# Side-chain substitutions in a minibinder against a head-tail joining protein

The target was the head-tail joining protein from Pseudoalteromonas.

Target sequence: MNIDQLKANLIEAQQAYHDLLTGQAVVSFVRSGRETRFTQAKKADLKNYIDELETLINGTSQRRRGPARLSL

Starting minibinder sequence: SELATPRRLVKAPKKTNRNSIKKLKKALKGGKGVDIIRQIIAILEDYITALEKATSLDELAAIATKYFRLMAAVLDQ

Computed backbone of the complex, before any changes:
């Protein structure tokens, strides 16, 4: 996957994060401010995916430590 | 470079974020969570404006990352 495609994937993943968070805000407002467990899991997965994309785009060191990002 | 298609990477986020703003403004009439919802709306409005000015994929990626980080910071408070 080339760098331009990685950047496009990053932009789309960041938009999906916005969409989840804005939907969560509306749902929480209607449901007494509680975030659903399903929404929390999807936010974490998207954030991890975004972090991975940022590492691939900015880290040209060939990913010698791929698992370390996930432990953050 | 423009990547010839930053238009798609601009058009879809603008449409989705405008729809999110409409939903959030409707939720404001309910009265709860007003400060957080206003912050989310302000971030999305600024993001739409920045998307309209972007002329390259590199610029789009930088803008998208900026507003992703702003949004994450608001909701992690």

All structures were computed models, and the binding outcomes drawn from them were predictions rather than measurements.

## 1. Y67K

Tyr67, in helix 3 of the binder, only grazed target His18. Its replacement by lysine greatly diminished predicted binding, and the starting design remained the parent, the best design so far. The variant could not be placed reliably on the target. So marginal a contact did not explain the loss; the aromatic ring may have supported the binder's own helical packing in a way that a charged chain could not.

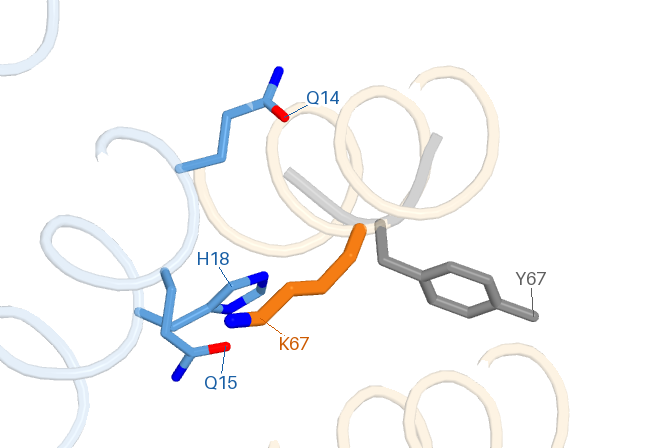
Y67K laid onto the parent's pose, with the old side chain in gray, the new one in orange and target Gln14, Gln15 and His18 in blue. Only one of the repeated predictions is pictured each time, with dashes for its possible hydrogen bonds; the text goes by what most predictions agree on, which may be fewer bonds.

## 2. I40K

Ile40, in binder helix 2, made glancing contact with target Thr22 and Ala25. Following I40K, the binder was predicted to bind more strongly, and the variant became the parent. Lys40 formed a hydrogen bond to the backbone of target Leu21. Elsewhere, binder Phe68 gained contact with target Lys47, while packing on target Val26 and Phe29 was lost. Leu21 lay near the end of a helix, where carbonyl groups often lack partners, so a long hydrogen-bond donor probably suited the site.

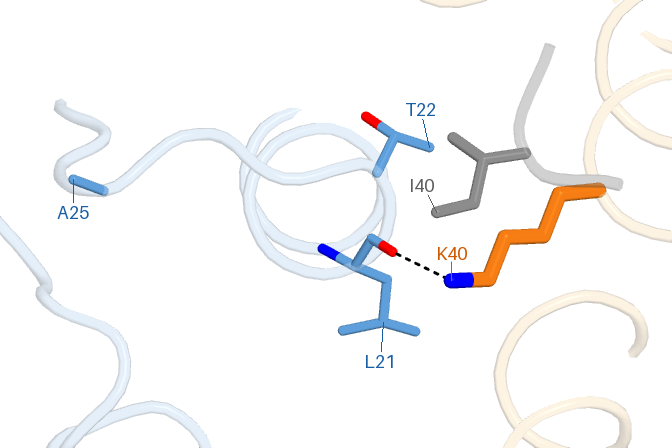
I40K beside target Leu21, Thr22 and Ala25.

## 3. D58N+A64M+L75Y

Along binder helix 3, Asp58 formed a salt bridge with target Lys7, Ala64 rested against target Ile11, and Leu75 met target Leu21. For predicted binding, D58N+A64M+L75Y was very harmful, and it was not retained. No dependable bound arrangement emerged. Removal of the charge or crowding by the larger side chains could have been responsible, but their effects could not be separated.

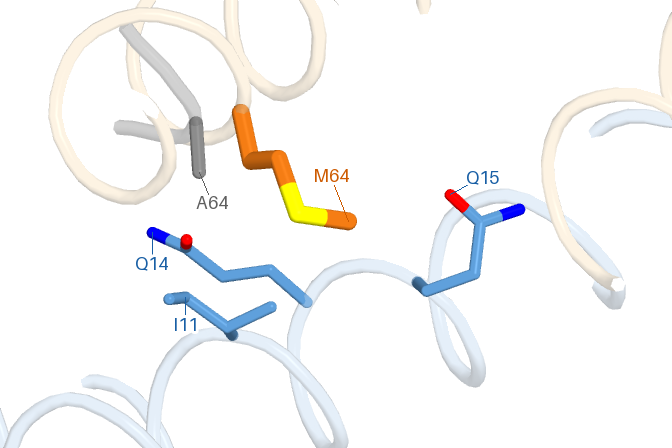
A64M with target Ile11, Gln14 and Gln15.

## 4. T16S

Thr16, in binder helix 1, brushed target Gln15 and Asp19. Relative to the parent, T16S seemed to leave modelled complex formation essentially unaffected, and the parent was kept. Ser16 settled against target Gln15. Serine preserves the hydroxyl of threonine, and the missing methyl group apparently contributed little.

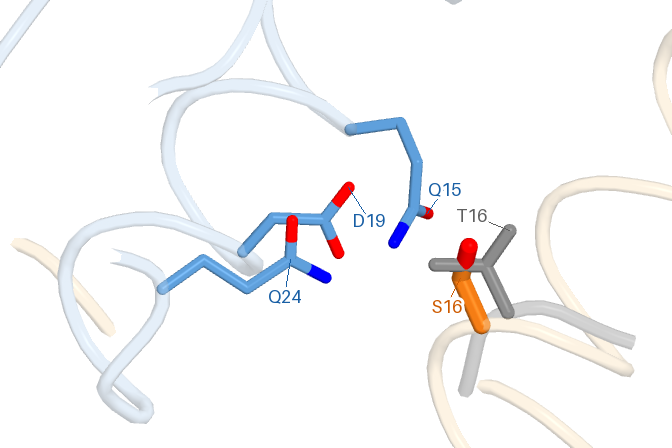
T16S near target Gln15, Asp19 and Gln24.

## 5. R8M+L60M+F68Q

Arg8, in binder helix 1, formed a salt bridge with target Glu12. In helix 3, Leu60 lay against target Ile11, and Phe68 nestled among target Gln14, Tyr17, Lys47 and Ile50. When R8M+L60M+F68Q was tried, computed binding dropped steeply, so the parent stood. The variant's position on the target was uncertain. Glutamine would be a poor replacement for a phenyl ring beside tyrosine and isoleucine, although the other substitutions may have shared the blame.

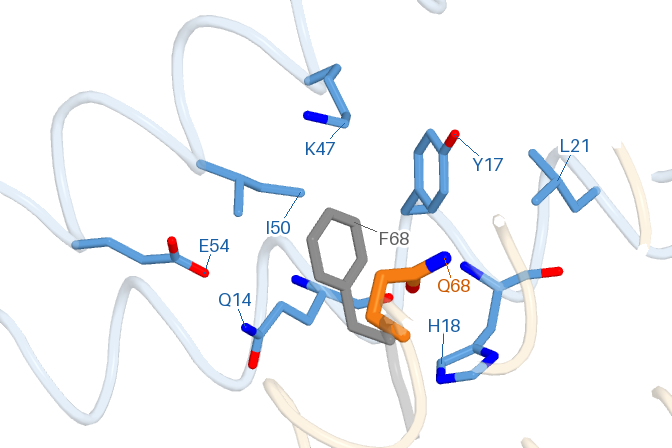
F68Q laid onto the parent's pose, among target residues including Gln14, Tyr17, Lys47 and Ile50.

## 6. R8Q+L9H

In binder helix 1, Arg8 paired with target Glu12, while Leu9 covered target Ala8 and Ile11. In the R8Q+L9H variant, predicted recognition of the target was far poorer than in the parent, and both substitutions were dropped. Gln8 had no lasting partner, and His9 reached only Ala8. A new backbone hydrogen bond between binder Thr65 and target Gln14 apparently could not offset the combined loss of charge pairing and nonpolar packing.

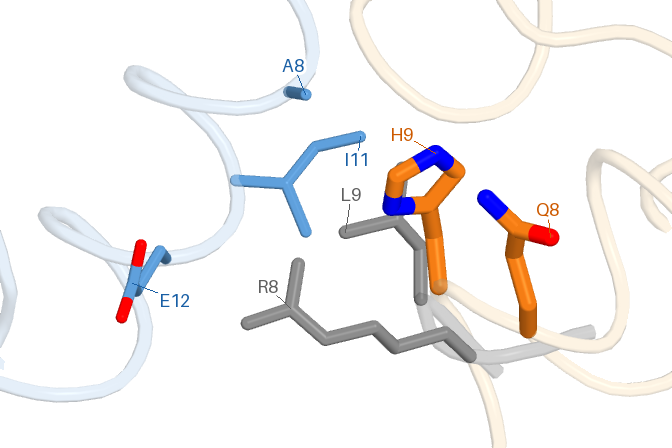
R8Q+L9H opposite target Ala8, Ile11 and Glu12.

## 7. L57R+D58E+F68S

At the start of binder helix 3, Leu57 leaned on target Asp4 and Lys7, and Asp58 paired with that same lysine. Farther along, Phe68 occupied the site around target Tyr17 and Ile50. Predicted binding was greatly diminished by L57R+D58E+F68S, which was set aside. The modelling gave no credible complex. Serine would leave most of the aromatic site empty, a plausible cause, though arginine near target Lys7 might also have introduced repulsion.

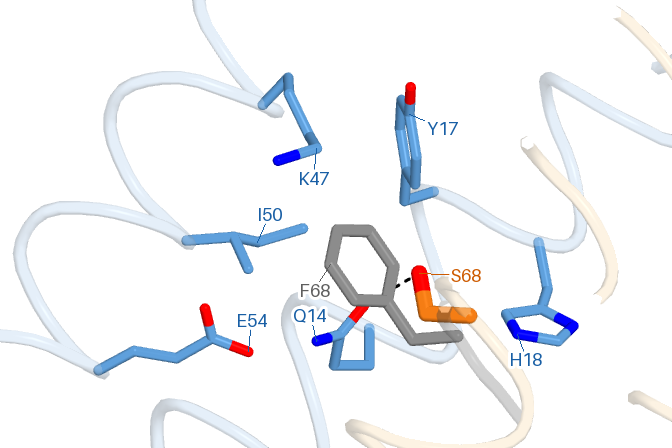
F68S among target residues including Gln14, Tyr17, Lys47 and Ile50.

## 8. L57F+F68H

Binder Leu57, against target Asp4 and Lys7, was replaced together with Phe68, against target Gln14, Tyr17, Lys47 and Ile50. Following L57F+F68H, the binder was expected to bind much more weakly, and the parent was unchanged. No well-defined binding mode was found. Histidine is aromatic but smaller and more polar than phenylalanine. The repeated losses on replacing Phe68 suggested a need for a large nonpolar ring, although each involved other substitutions too.

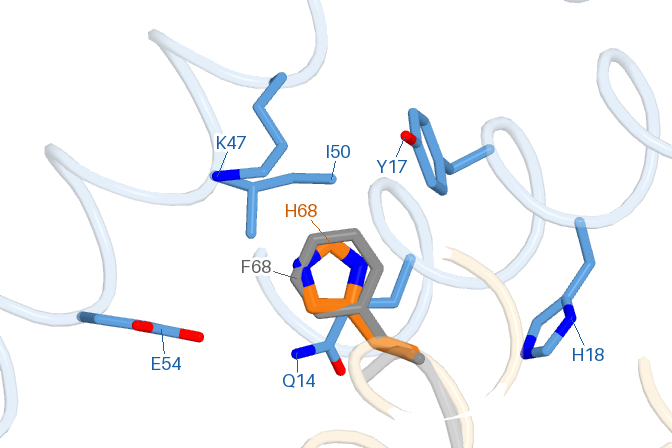
F68H laid onto the parent's pose, with target residues including Gln14, Tyr17, Lys47 and Ile50.

## 9. L3S+S20A

Leu3, in a binder loop, had no persistent contact with the target, whereas Ser20 in helix 1 touched and hydrogen-bonded to target Thr22. For predicted binding, L3S+S20A was largely inconsequential, and it was not carried forward. Ser3 remained unengaged, and Ala20 kept the packing without the hydrogen bond. A small side chain thus appeared sufficient at binder position 20.

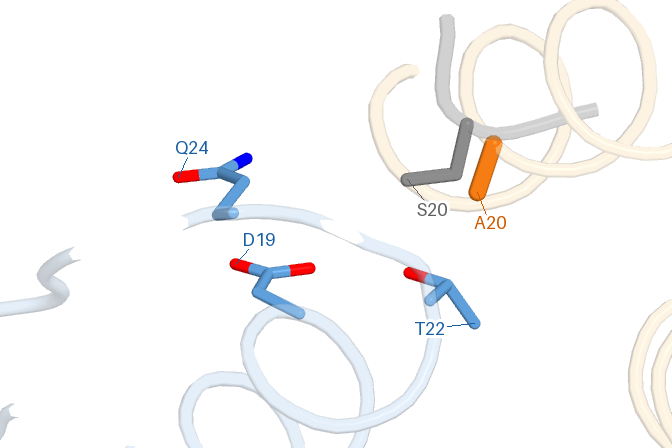
S20A beside target Asp19, Thr22 and Gln24.

## 10. R69E

Arg69, in binder helix 3, formed a salt bridge with target Glu54. With R69E, binding fell sharply according to the model, and arginine was retained. Glu69 found no stable partner, although binder Ala64 gained contact with target Gln14. Reversing the charge probably turned an attraction into a repulsion, and this single substitution argued for a positive residue opposite Glu54.

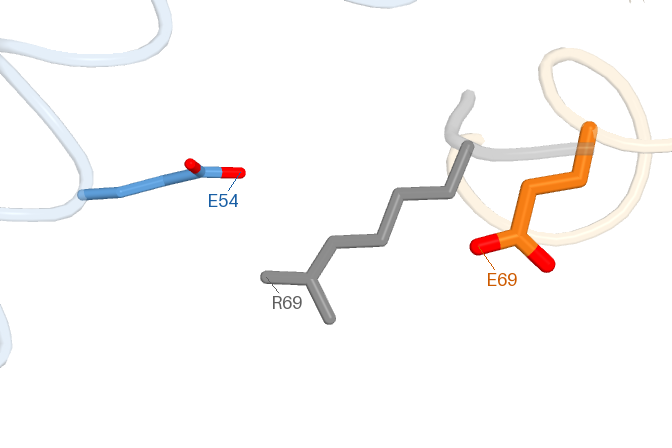
R69E and target Glu54.

## 11. T16S+K23R+A64S

In binder helix 1, Thr16 lightly touched target Gln15 and Asp19, and Lys23 made no sustained contact. Ala64, in helix 3, abutted target Ile11. In the T16S+K23R+A64S variant, predicted recognition was improved over the parent, and all three substitutions were carried forward.

Ser16 hydrogen-bonded to target Asp19, and Arg23 to both the backbone and side chain of target Thr22. Ser64 stayed against Ile11 while bonding to target Gln14, with which binder Thr65 also gained a backbone hydrogen bond. These polar contacts probably supplied the gain. Since T16S alone had been neutral, the other substitutions or their combination were the likelier source.

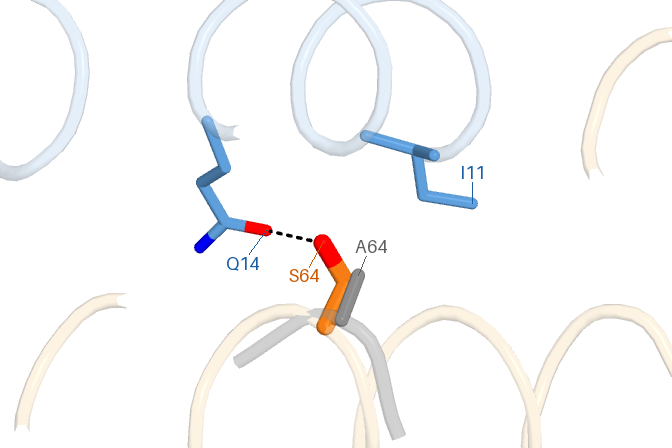
A64S with target Ile11 and Gln14.

## 12. L57M+T65G+R69L

In binder helix 3, Leu57 contacted target Asp4 and Lys7, Thr65 hydrogen-bonded to target Gln14, and Arg69 paired with target Glu54. Relative to the parent, L57M+T65G+R69L seemed to disfavor modelled complex formation and was discarded. Met57 kept only Lys7, Gly65 scarcely reached Gln14, and Leu69 had no regular partner. Binder Leu9 and Ala61 also lost contact with target Ile11. The missing polar interactions offered a likely explanation, perhaps compounded by the tendency of glycine to loosen helices.

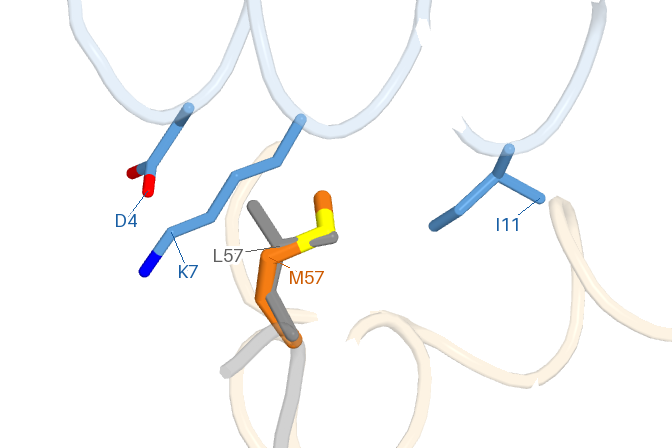
L57M near target Asp4, Lys7 and Ile11.

## 13. P13I

Pro13, in binder helix 1, sat against target Gln15. When P13I was tried, computed binding held roughly steady, and the parent was kept. Ile13 only skimmed target Ile11 and Gln15. Binder Leu9 lost its packing on target Ala8 and Ile11, and binder Thr65 its backbone hydrogen bond with target Gln14. The contacts did not explain why these losses cost so little.

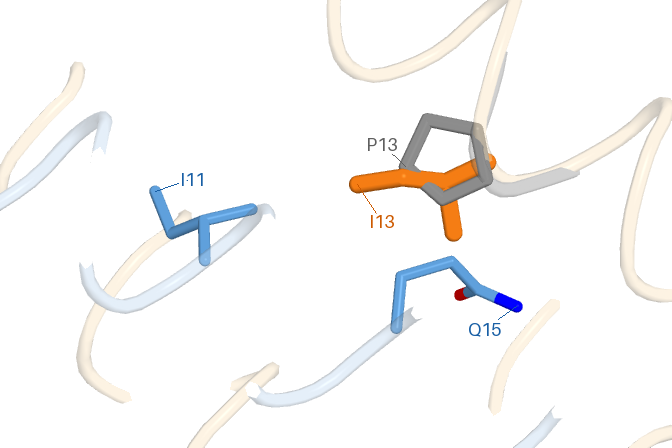
P13I beside target Ile11 and Gln15.

## 14. P13N+L75H

Binder Pro13 rested on target Gln15, while Leu75, near the end of helix 3, touched target Leu21 and Lys43. Predicted binding was enhanced by P13N+L75H, and this variant became the parent. Asn13 maintained the Gln15 contact, and His75 stayed on Leu21 while hydrogen-bonding to Lys43. Binder Ser16 gained packing on target Gln15, and binder Arg23 on target Gly23 and Gln24. Histidine plausibly suited a partly nonpolar, partly charged site, but this variant alone could not apportion the credit.

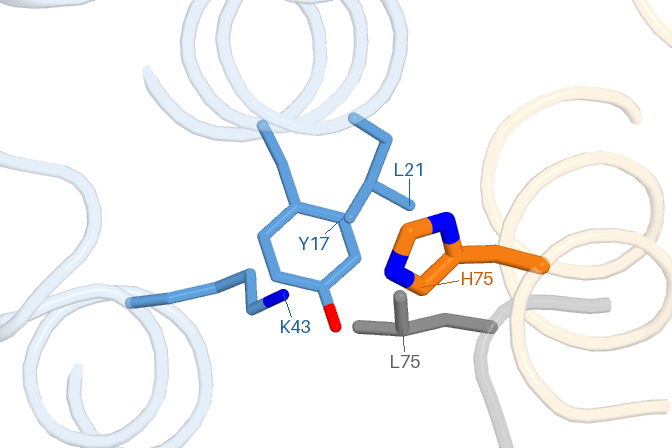
L75H with target Tyr17, Leu21 and Lys43.

## 15. N17L+S64N

Asn17, in binder helix 1, hydrogen-bonded to target Gln15; Ser64, in helix 3, touched target Ile11 and bonded to target Gln14. Following N17L+S64N, the binder was predicted to bind far more weakly, and neither substitution was kept. Leu17 and Asn64 lay against Gln15 and Ile11, respectively, without the hydrogen bonds.

Binder Arg23 traded its contacts with target Gly23 and the Thr22 backbone for polar ones with target Asp19 and Gln24. Binder Ser16 also bonded to Asp19, and binder Leu9 left Ile11. The new interactions apparently did not compensate for those lost, notably at the target glutamines.

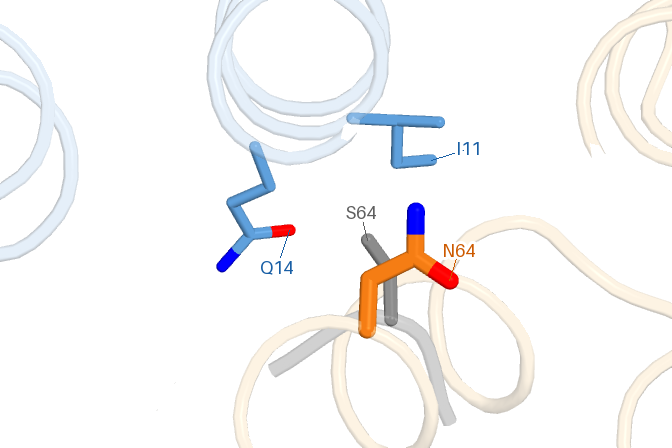
S64N beside target Ile11 and Gln14.

## 16. R23V

Arg23, in binder helix 1, hydrogen-bonded to the backbone and side chain of target Thr22 and lay along target Gly23 and Gln24. For predicted binding, R23V was harmful, so arginine stayed. Val23 made only faint contact with Thr22 and Gly23, and binder Leu44 lost target His18. New hydrogen bonds joined binder Asn13 and Tyr47 to target Gln15, and binder Ser20 to target Gln24. Even so, valine probably lacked the reach and donor groups needed where the target helix gave way to a loop.

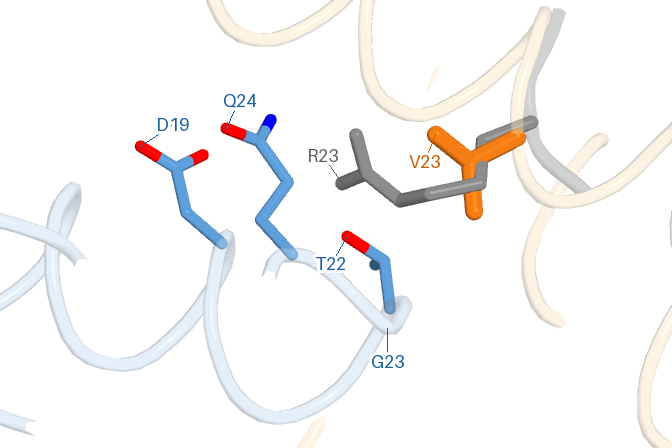
R23V with target Asp19, Thr22, Gly23 and Gln24.

## 17. R23I+H75L

Binder Arg23 engaged target Thr22, Gly23 and Gln24, while His75 touched target Leu21 and bonded to target Lys43. Relative to the parent, R23I+H75L appeared to disfavor complex formation in the model and was not adopted. Ile23 contacted only Gln24 and Leu75 only Leu21, although binder Ser20 gained a hydrogen bond to Gln24. Both nonpolar replacements preserved some packing but gave up hydrogen bonding, the probable cause of the decline.

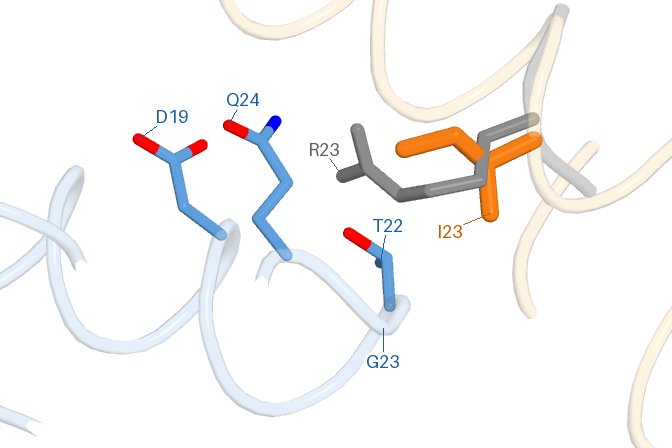
R23I near target Asp19, Thr22, Gly23 and Gln24.

## 18. N13P

Binder Asn13, which lay against target Gln15, was returned to proline. In the N13P variant, predicted recognition was about equal to that of the parent, which was retained. Pro13 made the same contact, while binder Leu60 lost its packing on target Ile11. Because this reversion left His75 in place at little cost, L75H was probably the main contributor to the gain in variant 14.

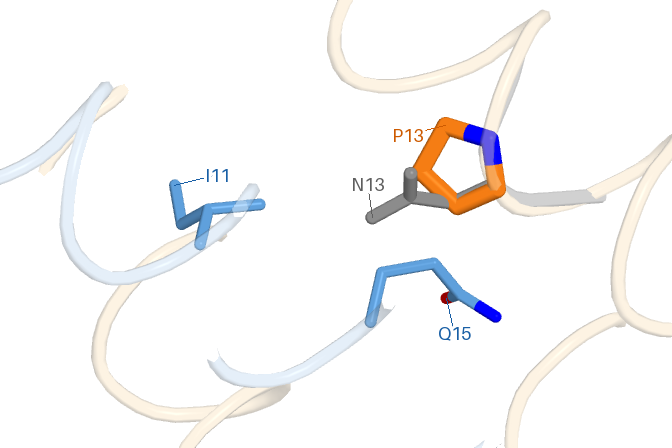
N13P beside target Ile11 and Gln15.

## The resulting design and the target's preferences

The best design overall was variant 14, carrying P13N+T16S+K23R+I40K+A64S+L75H. Its predicted binding was far better than that of the starting design, and its interface was modelled with confidence.

Final sequence: SELATPRRLVKANKKSNRNSIKRLKKALKGGKGVDIIRQKIAILEDYITALEKATSLDELAAISTKYFRLMAAVHDQ

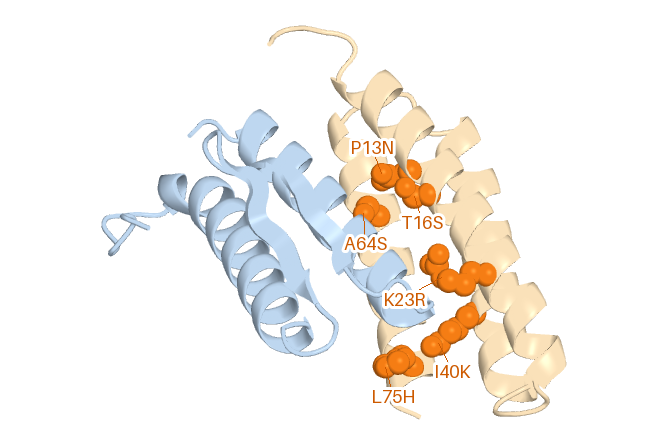
The whole final complex, with the target in pale blue, the binder in pale orange and the side chains that differ from the start as orange spheres.

The predictions favored nonpolar packing along the target helices, bordered by well-matched polar groups. In binder helix 3, this meant Phe68 against target Tyr17 and Ile50, a positive Arg69 opposite target Glu54, small hydroxyl-bearing residues at 64 and 65 for target Gln14, and His75 spanning target Leu21 and Lys43. Long, basic hydrogen-bond donors at binder positions 23 and 40 suited the helix end at target Leu21 and Thr22. Binder Tyr67 was worth preserving despite its slight contact.

The case for Phe68 and positions 64 and 65 rested on combined substitutions. So did that for binder Arg8 and Asp58 as charge partners, Leu9 and Leu57 as packing residues, and Asn17 as a partner for target Gln15. Binder positions 3, 13, 16 and 20 tolerated the replacements tried.

The predictions disfavored an acid at binder position 69, lysine at 67 and branched nonpolar residues at 23, along with combinations that put a smaller or more polar residue at 68 or removed hydrogen bonds to target Gln14 and Gln15.